Variants of a minibinder against GTP cyclohydrolase 1

Target, a eukaryotic GTP cyclohydrolase 1: MAGSYRMLLGSLGESPDRQGLLKTPERAAKAMLFFTKGYDQSLEEVLNDAIFDEDHDEMVVVKDIEMFSMCEHHLVPFYGKVSIGYLPTKKILGLSKLARIVEIYSRRLQVQERLTKQIAMAVTKAVQPAGVAVVIEGVHMCMVMRGVQKINSKTVTSTMLGVFRDDPKTREEFLNLVNSN

Starting binder, 94 residues: GLEEIRETAEQLQQAIENGDEDEIRRLLDELRRLLDEDESNSPIMVILRAYWMMAHQAFENGRSPDDLQYPGGRLLGAVQNPEAAIEAFRRIVQ

Folding the sequences together gives this model.
Amino acid sequence: MAGSYRMLLGSLGESPDRQGLLKTPERAAKAMLFFTKGYDQSLEEVLNDAIFDEDHDEMVVVKDIEMFSMCEHHLVPFYGKVSIGYLPTKKILGLSKLARIVEIYSRRLQVQERLTKQIAMAVTKAVQPAGVAVVIEGVHMCMVMRGVQKINSKTVTSTMLGVFRDDPKTREEFLNLVNSN
Amino acid sequence: GLEEIRETAEQLQQAIENGDEDEIRRLLDELRRLLDEDESNSPIMVILRAYWMMAHQAFENGRSPDDLQYPGGRLLGAVQNPEAAIEAFRRIVQ
Repeated sequence: MAGSYRMLLGSLGESPDRQGLLKTPERAAKAMLFFTKGYDQSLEEVLNDAIFDEDHDEMVVVKDIEMFSMCEHHLVPFYGKVSIGYLPTKKILGLSKLARIVEIYSRRLQVQERLTKQIAMAVTKAVQPAGVAVVIEGVHMCMVMRGVQKINSKTVTSTMLGVFRDDPKTREEFLNLVNSN
Repeated sequence: GLEEIRETAEQLQQAIENGDEDEIRRLLDELRRLLDEDESNSPIMVILRAYWMMAHQAFENGRSPDDLQYPGGRLLGAVQNPEAAIEAFRRIVQ
């Protein structure tokens, strides 16, 4: 990977051997491998022993999980916040494991809509809930730099499964909790 | 403002070079606070937040301070010359 970044610097018309760029190929490659580590992680290994058997019928909501990902279209960042709600049946997740699920799927080359769906499906697989809701608010570097995303605007995507899809009151309760300050 | 962010970014780069993890944590927290004071998504603020998040995630995963060299250096470079940083990204996303 570092050799590819060195070739890229040369193709951009830079000198890869100038002092300011001597370590750039290695450092950039290391950073890229870190932010694509989600391909090497399995959901089962991340969830290991963090699923609890509980007779719990109240909505679980974790909001504003910080997210950083790489857009597959331009290989530049997009970032923002992920909010997750689910209605348990027999199993609940440890709260830190929701953040780990976001990490697995955000540390890939991504599209925000796919990231939203993948998180919802992973929670469904983990605890078989009555429903799942996932909302992502994202700021896309490519849109901002091209002038197509205005200051203070965000791209919002959502996935609603089960009772969150079928029951407007359950969905509204989730959205009220996410939007509360 | 950008002047306070630049001063903090300079101190952060020095702490990364020194391997001073306690100082790195303090300066990352201070930098987050300064970046949050501006609510806009202007091109320079998006660049600075992206590099801050790269640095913060690398630090929180228990990796070596050397892993922050790239995002720390890019953050400092961007705040020192915002127009050059913005232009570089505009060329990428054409």

The site combines a helical surface of the target (R27, K30, A31, F34, F35), a group of strand residues (F68, V76, P77, Y79, V139) and a largely nonpolar helical segment (M141 to R146). Binder helix 3 runs across all three. Helix 4 lies beside target R27 and K30, and helix 5 beside target V76 and M145. All structures are models, and each mutation's effect on binding is computed rather than measured. Mutations always refer to the binder.

1. N41F with A50L is predicted to impair binding severely relative to the start. Loop residue N41 originally lies against target V139 and hydrogen-bonds to the backbone of target S153, while A50 in helix 3 meets target P77. Phenylalanine cannot make that side-chain hydrogen bond, and leucine needs more room than alanine. The mutant cannot be placed reliably on the target, however, and the two effects are not separated.

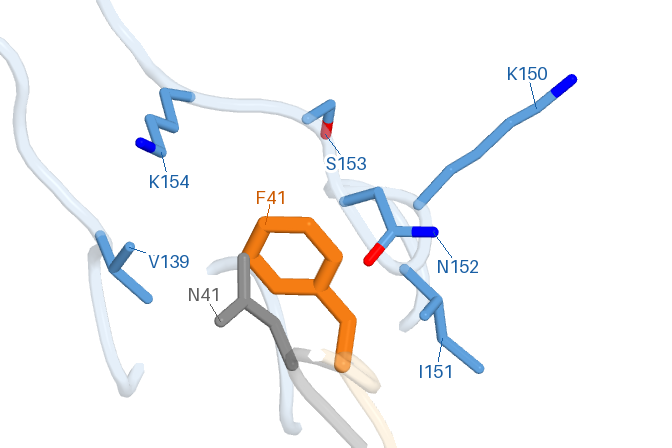
N41F overlaid on the earlier pose near target V139 and K150 to K154, with the old side chain gray, the new one orange and target residues blue. These views use one predicted model apiece and draw its polar contacts as dashes; the text counts only contacts that most of the models share.

2. I86M with R90Y is computed to be highly unfavorable. Both positions are in helix 5, where I86 only grazes target M145, whereas R90 rests against it and hydrogen-bonds to its backbone. Losing that bond is a plausible cause, but the mutant gives no dependable model of the complex, and either mutation could be responsible.

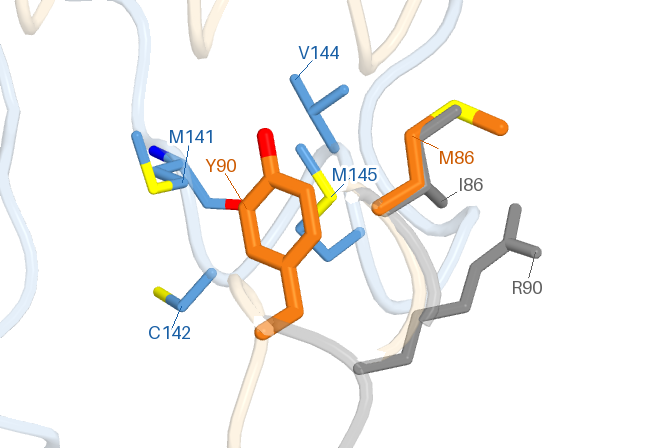
I86M and R90Y overlaid on the earlier pose, with target M141, C142, V144 and M145.

3. With A58M, predicted affinity decreases sharply. A58 in helix 3 makes only marginal contact with target F34. The longer methionine may not fit among its present neighbors, though the mutant's binding mode is too uncertain to show this.

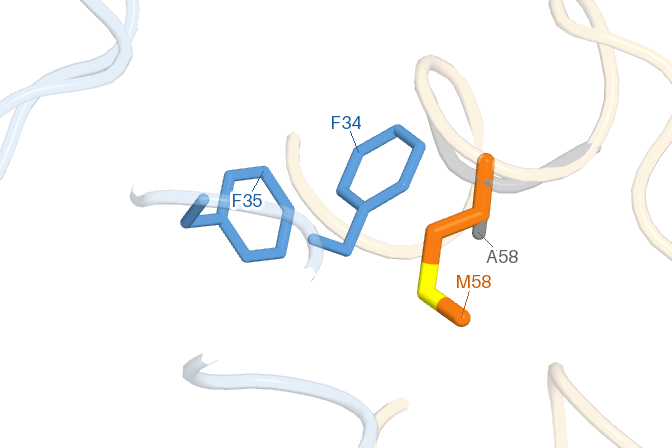
A58M overlaid on the earlier pose, beside target F34 and F35.

4. R63F is predicted to strengthen binding, and this mutant becomes the running best. In the loop after helix 3, arginine contacts only target F34, whereas phenylalanine also reaches K30 and A31. A neutral ring probably suits this patch, formed by an aromatic ring, a methyl group and a lysine's hydrocarbon stem, and it removes a positive charge near K30. In helix 4, binder D66 gains a salt bridge and a backbone hydrogen bond with target R27, and binder D67 now packs against K30.

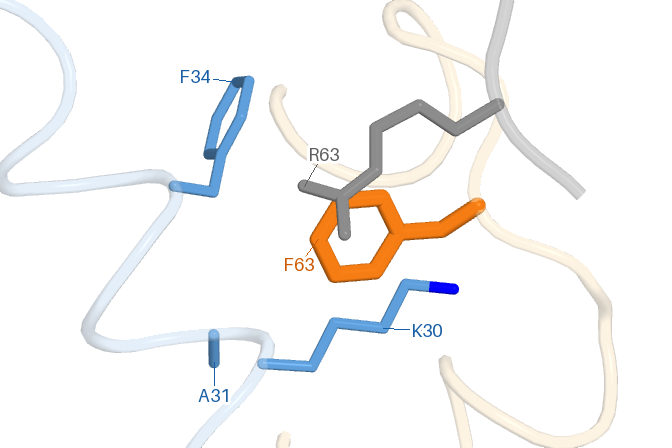
R63F with target K30, A31 and F34.

5. For F63H with F89L, predicted binding is reduced. Histidine retains only target F34, and the contacts just gained by binder D66 and D67 disappear, although binder N61 acquires a hydrogen bond to target R107. In helix 5, L89 keeps target M141 and M145 but loses L12 and V76. The retreat at position 63 suggests that the smaller, more polar ring covers its patch less well, but F89L may also contribute.

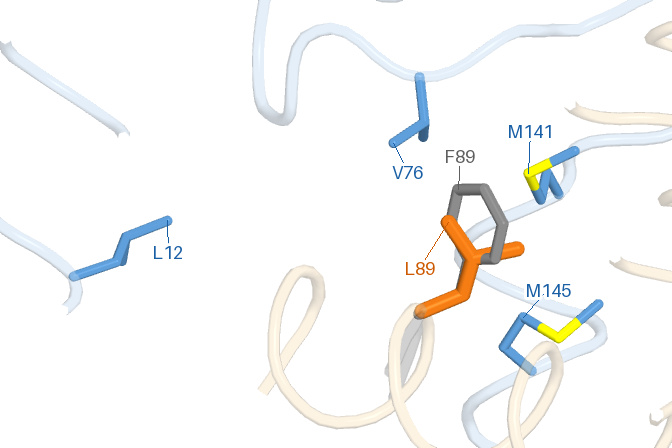
F89L with target L12, V76, M141 and M145.

6. N61M is predicted to weaken binding. Near the end of helix 3, methionine keeps the contact with target F34 and adds K37 and R107. Meanwhile, binder Q57 shifts from target F35 to F34, binder F63 loses target A31, and binder D66 loses its backbone hydrogen bond to target R27. The added reach seems not to repay the disturbance of its neighbors.

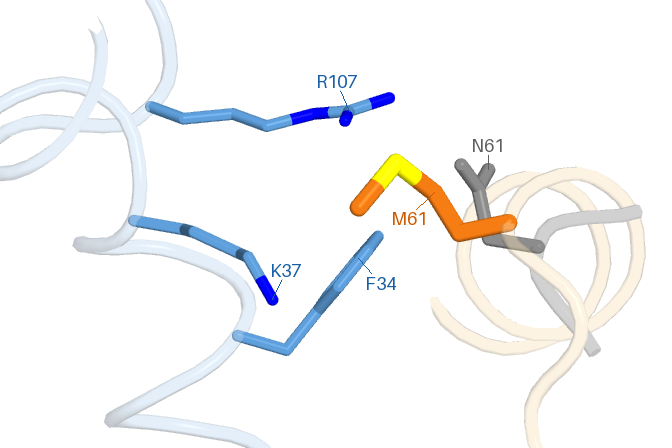
N61M with target F34, K37 and R107.

7. R49K with Y70F is computed to be unfavorable. Lysine in helix 3 lies against target Y79, as arginine does. In helix 4, F70 retains target R27 and A28 but lacks the tyrosine's contacts with L9 and T24. Binder N41 also loses its packing and backbone hydrogen bond with target I151, and binder R74 loses target E14. The tyrosine hydroxyl may help seat helix 4, although its effect is not isolated.

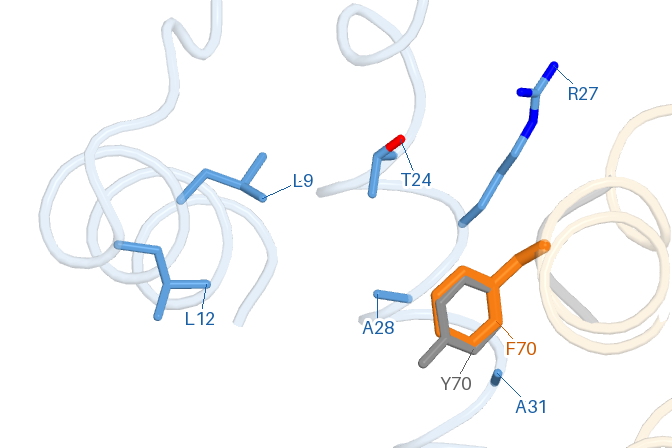
Y70F with target L9, L12, T24, R27, A28 and A31.

8. When D67N accompanies Y70F, predicted affinity again decreases. The neutral asparagine in helix 4 gives up the salt bridge with target K30 and scarcely reaches that residue. F70 exchanges target L9 and T24 for A31. Binder A58 gains target F34, but binder F63 loses K30 and A31, and binder D66 its backbone hydrogen bond to R27. The charge pair may steady this region, though the missing hydroxyl is common to both unfavorable mutants.

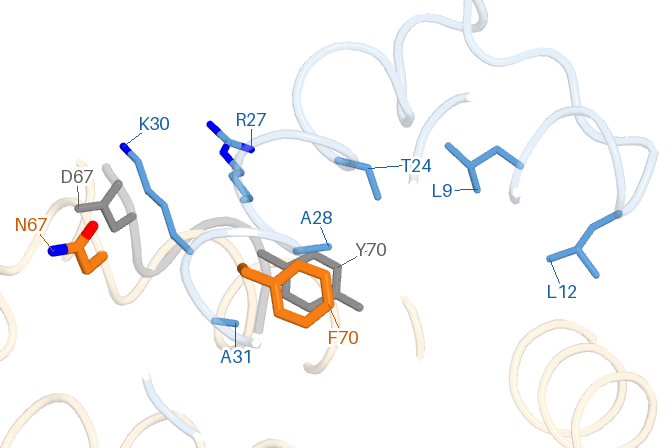
D67N and Y70F among target residues including L9, T24, R27, K30 and A31.

9. F89V leaves predicted binding essentially unchanged and is not carried forward. Valine keeps target M141 and M145 while giving up L12 and V76. Elsewhere, binder A50 gains target Y79, and binder N41 and Y70 lose target I151 and L9, respectively. A small nonpolar side chain against the two methionines appears sufficient, which points toward F63H as the likelier liability in mutant 5.

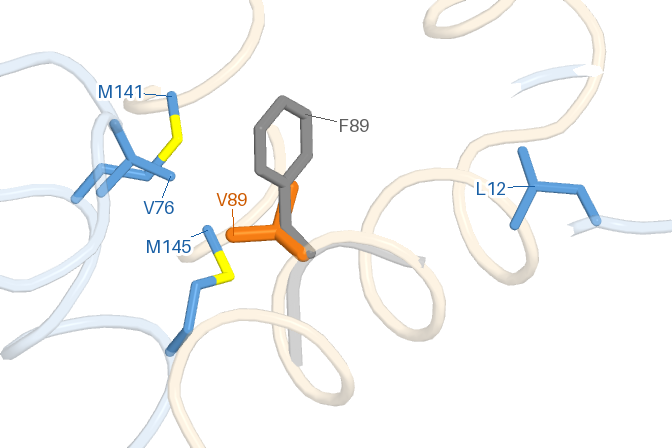
F89V with target L12, V76, M141 and M145.

10. M54L is predicted to weaken binding greatly. M54 in helix 3 contacts the rings of target F35 and F68. A flexible, unbranched methionine may fit these aromatics in a way that branched leucine cannot, despite similar hydrophobicity. No reliable pose is obtained to test this explanation.

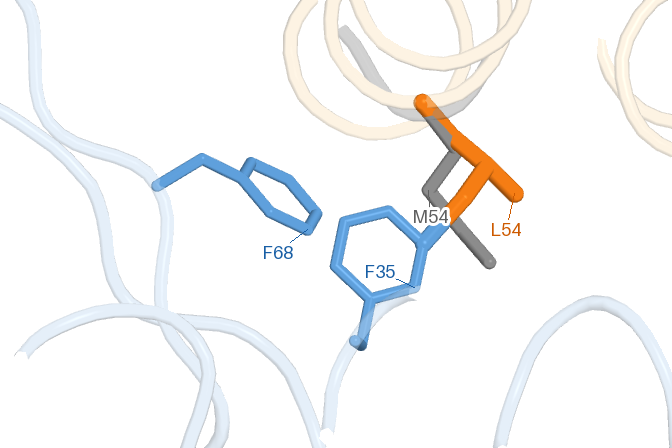
M54L overlaid on the earlier pose, with target F35 and F68.

11. With A58M and F89V together, predicted affinity increases substantially, and both join R63F in the running best. M58 now lies across target A31, F34 and F35, apparently filling space that alanine leaves empty, and V89 keeps target M141 and M145. Binder F63, Y70 and R74 lose target A31, L9 and E14, respectively. Since F89V alone is neutral, M58 probably supplies the gain, yet A58M is highly unfavorable in the starting design. Its benefit thus seems to depend on F63, V89 or both. F63 is the more plausible partner because it shares target F34, but no mutant establishes this.

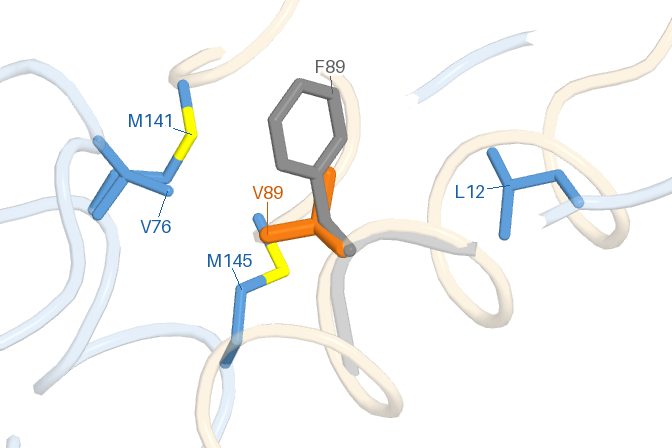
F89V, made together with A58M, beside target L12, V76, M141 and M145.

12. A50L on its own is computed to be highly unfavorable. Alanine touches only target P77, whereas leucine also meets F68, F78, Y79 and M141. Binder V93 gains target M145, but binder N41, V46 and I47 lose target V139, Y79 and M145, respectively. The larger side chain probably wedges the beginning of helix 3 away from the target, and it could also account for the result of mutant 1.

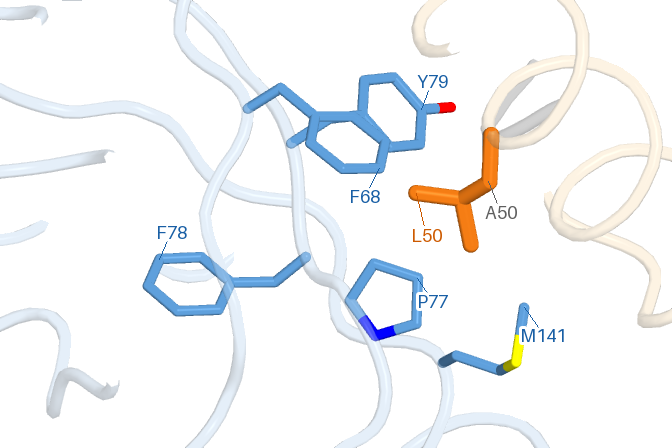
A50L with target F68, P77, F78, Y79 and M141.

13. I47L is computed to be about neutral, and the running best keeps isoleucine. Leucine preserves this helix 3 position's contact with target M145 and adds M141. These flexible methionines seem to accommodate either isomer.

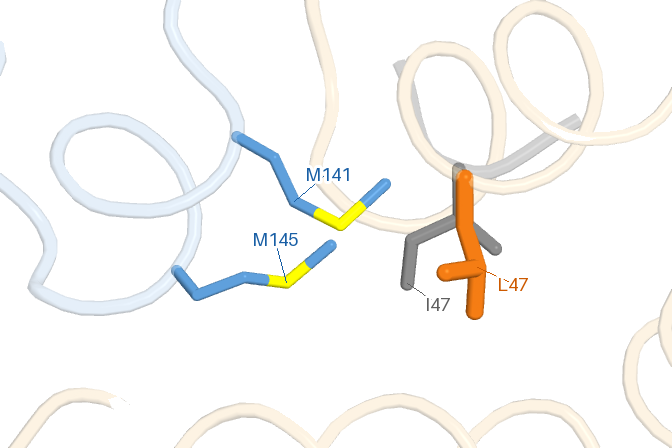
I47L with target M141 and M145.

14. Q57E is predicted to impair binding. Q57 in helix 3 rests on target F35 and hydrogen-bonds to target R107. Glutamate keeps F35 and forms a salt bridge with R107, but it also brings a negative charge close to target E103. That repulsion, perhaps with the cost of desolvating a carboxylate, probably outweighs the new ion pair.

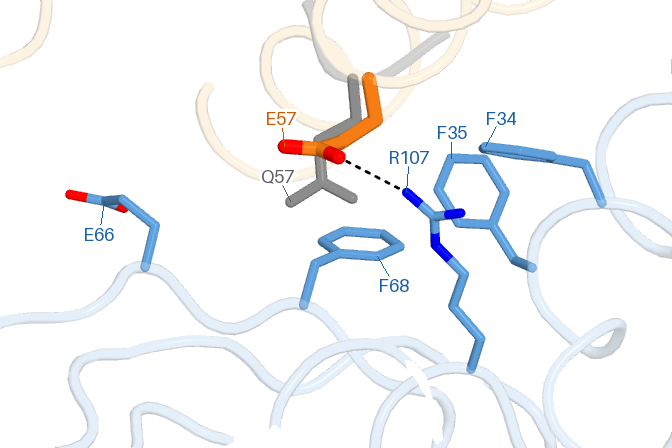
Q57E with target F34, F35, E66, F68 and R107.

15. For Q57E with V93I, predicted binding is also reduced. E57 again pairs with target R107 while lying near E103. In helix 5, I93 keeps target H74, V76 and C142 and trades R146 for M145. Q57E may explain the decline by itself, and the extra carbon at position 93 does not offset it.

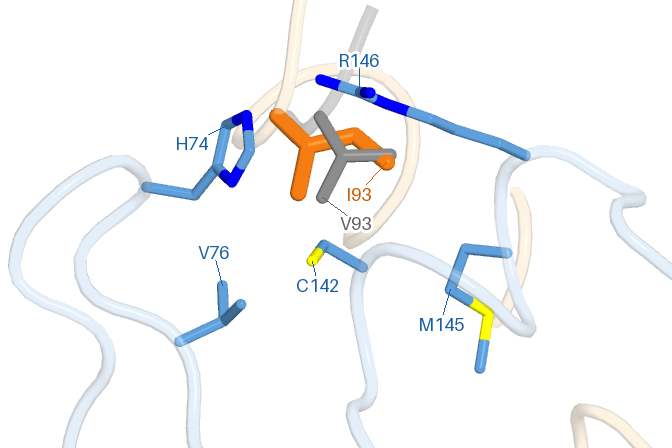
V93I with target H74, V76, C142, M145 and R146.

The best design overall is mutant 11, which carries A58M, R63F and F89V. Its interface is modelled with confidence, and its predicted binding is greatly improved over the start.

Final sequence: GLEEIRETAEQLQQAIENGDEDEIRRLLDELRRLLDEDESNSPIMVILRAYWMMAHQMFENGFSPDDLQYPGGRLLGAVQNPEAAIEAVRRIVQ

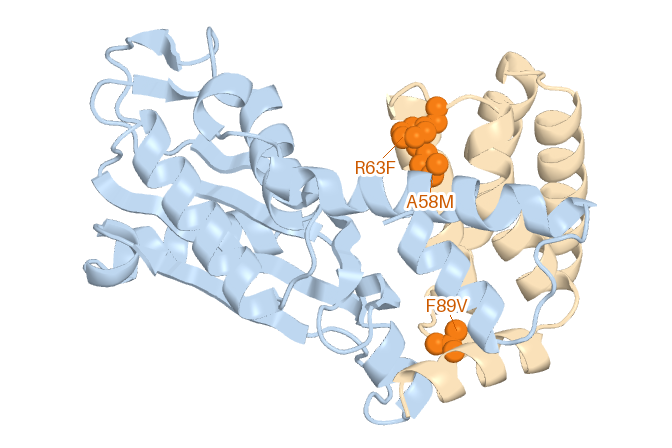
The final complex, with the target pale blue, the binder pale orange and the side chains from A58M, R63F and F89V as orange spheres.

The predictions favor a binder whose helix 3 presents a closely fitted nonpolar face. Binder P43, V46 and isoleucine or leucine at 47 cover the target's V139 to M145 region, M53 lies on target F68 and Y79, and a small residue at 50 sits against target P77. Around target F34 and F35, the preferred set is methionine at 54, phenylalanine at 63 and methionine at 58, the last seen to be favorable only alongside F63 and V89. In helix 5, valines at 89 and 93 suffice.

At the margins, the predictions favor neutral amides at binder 57 and 61. The best model also has aspartates at 66 and 67 facing target R27 and K30, tyrosine at 70, and R90 bonded to the backbone of target M145, although none of these is tested alone. They disfavor leucine at 50 or 54, methionine at 61 and a negative charge near target E103. Added contacts are not enough to raise predicted affinity, particularly when they displace neighboring ones.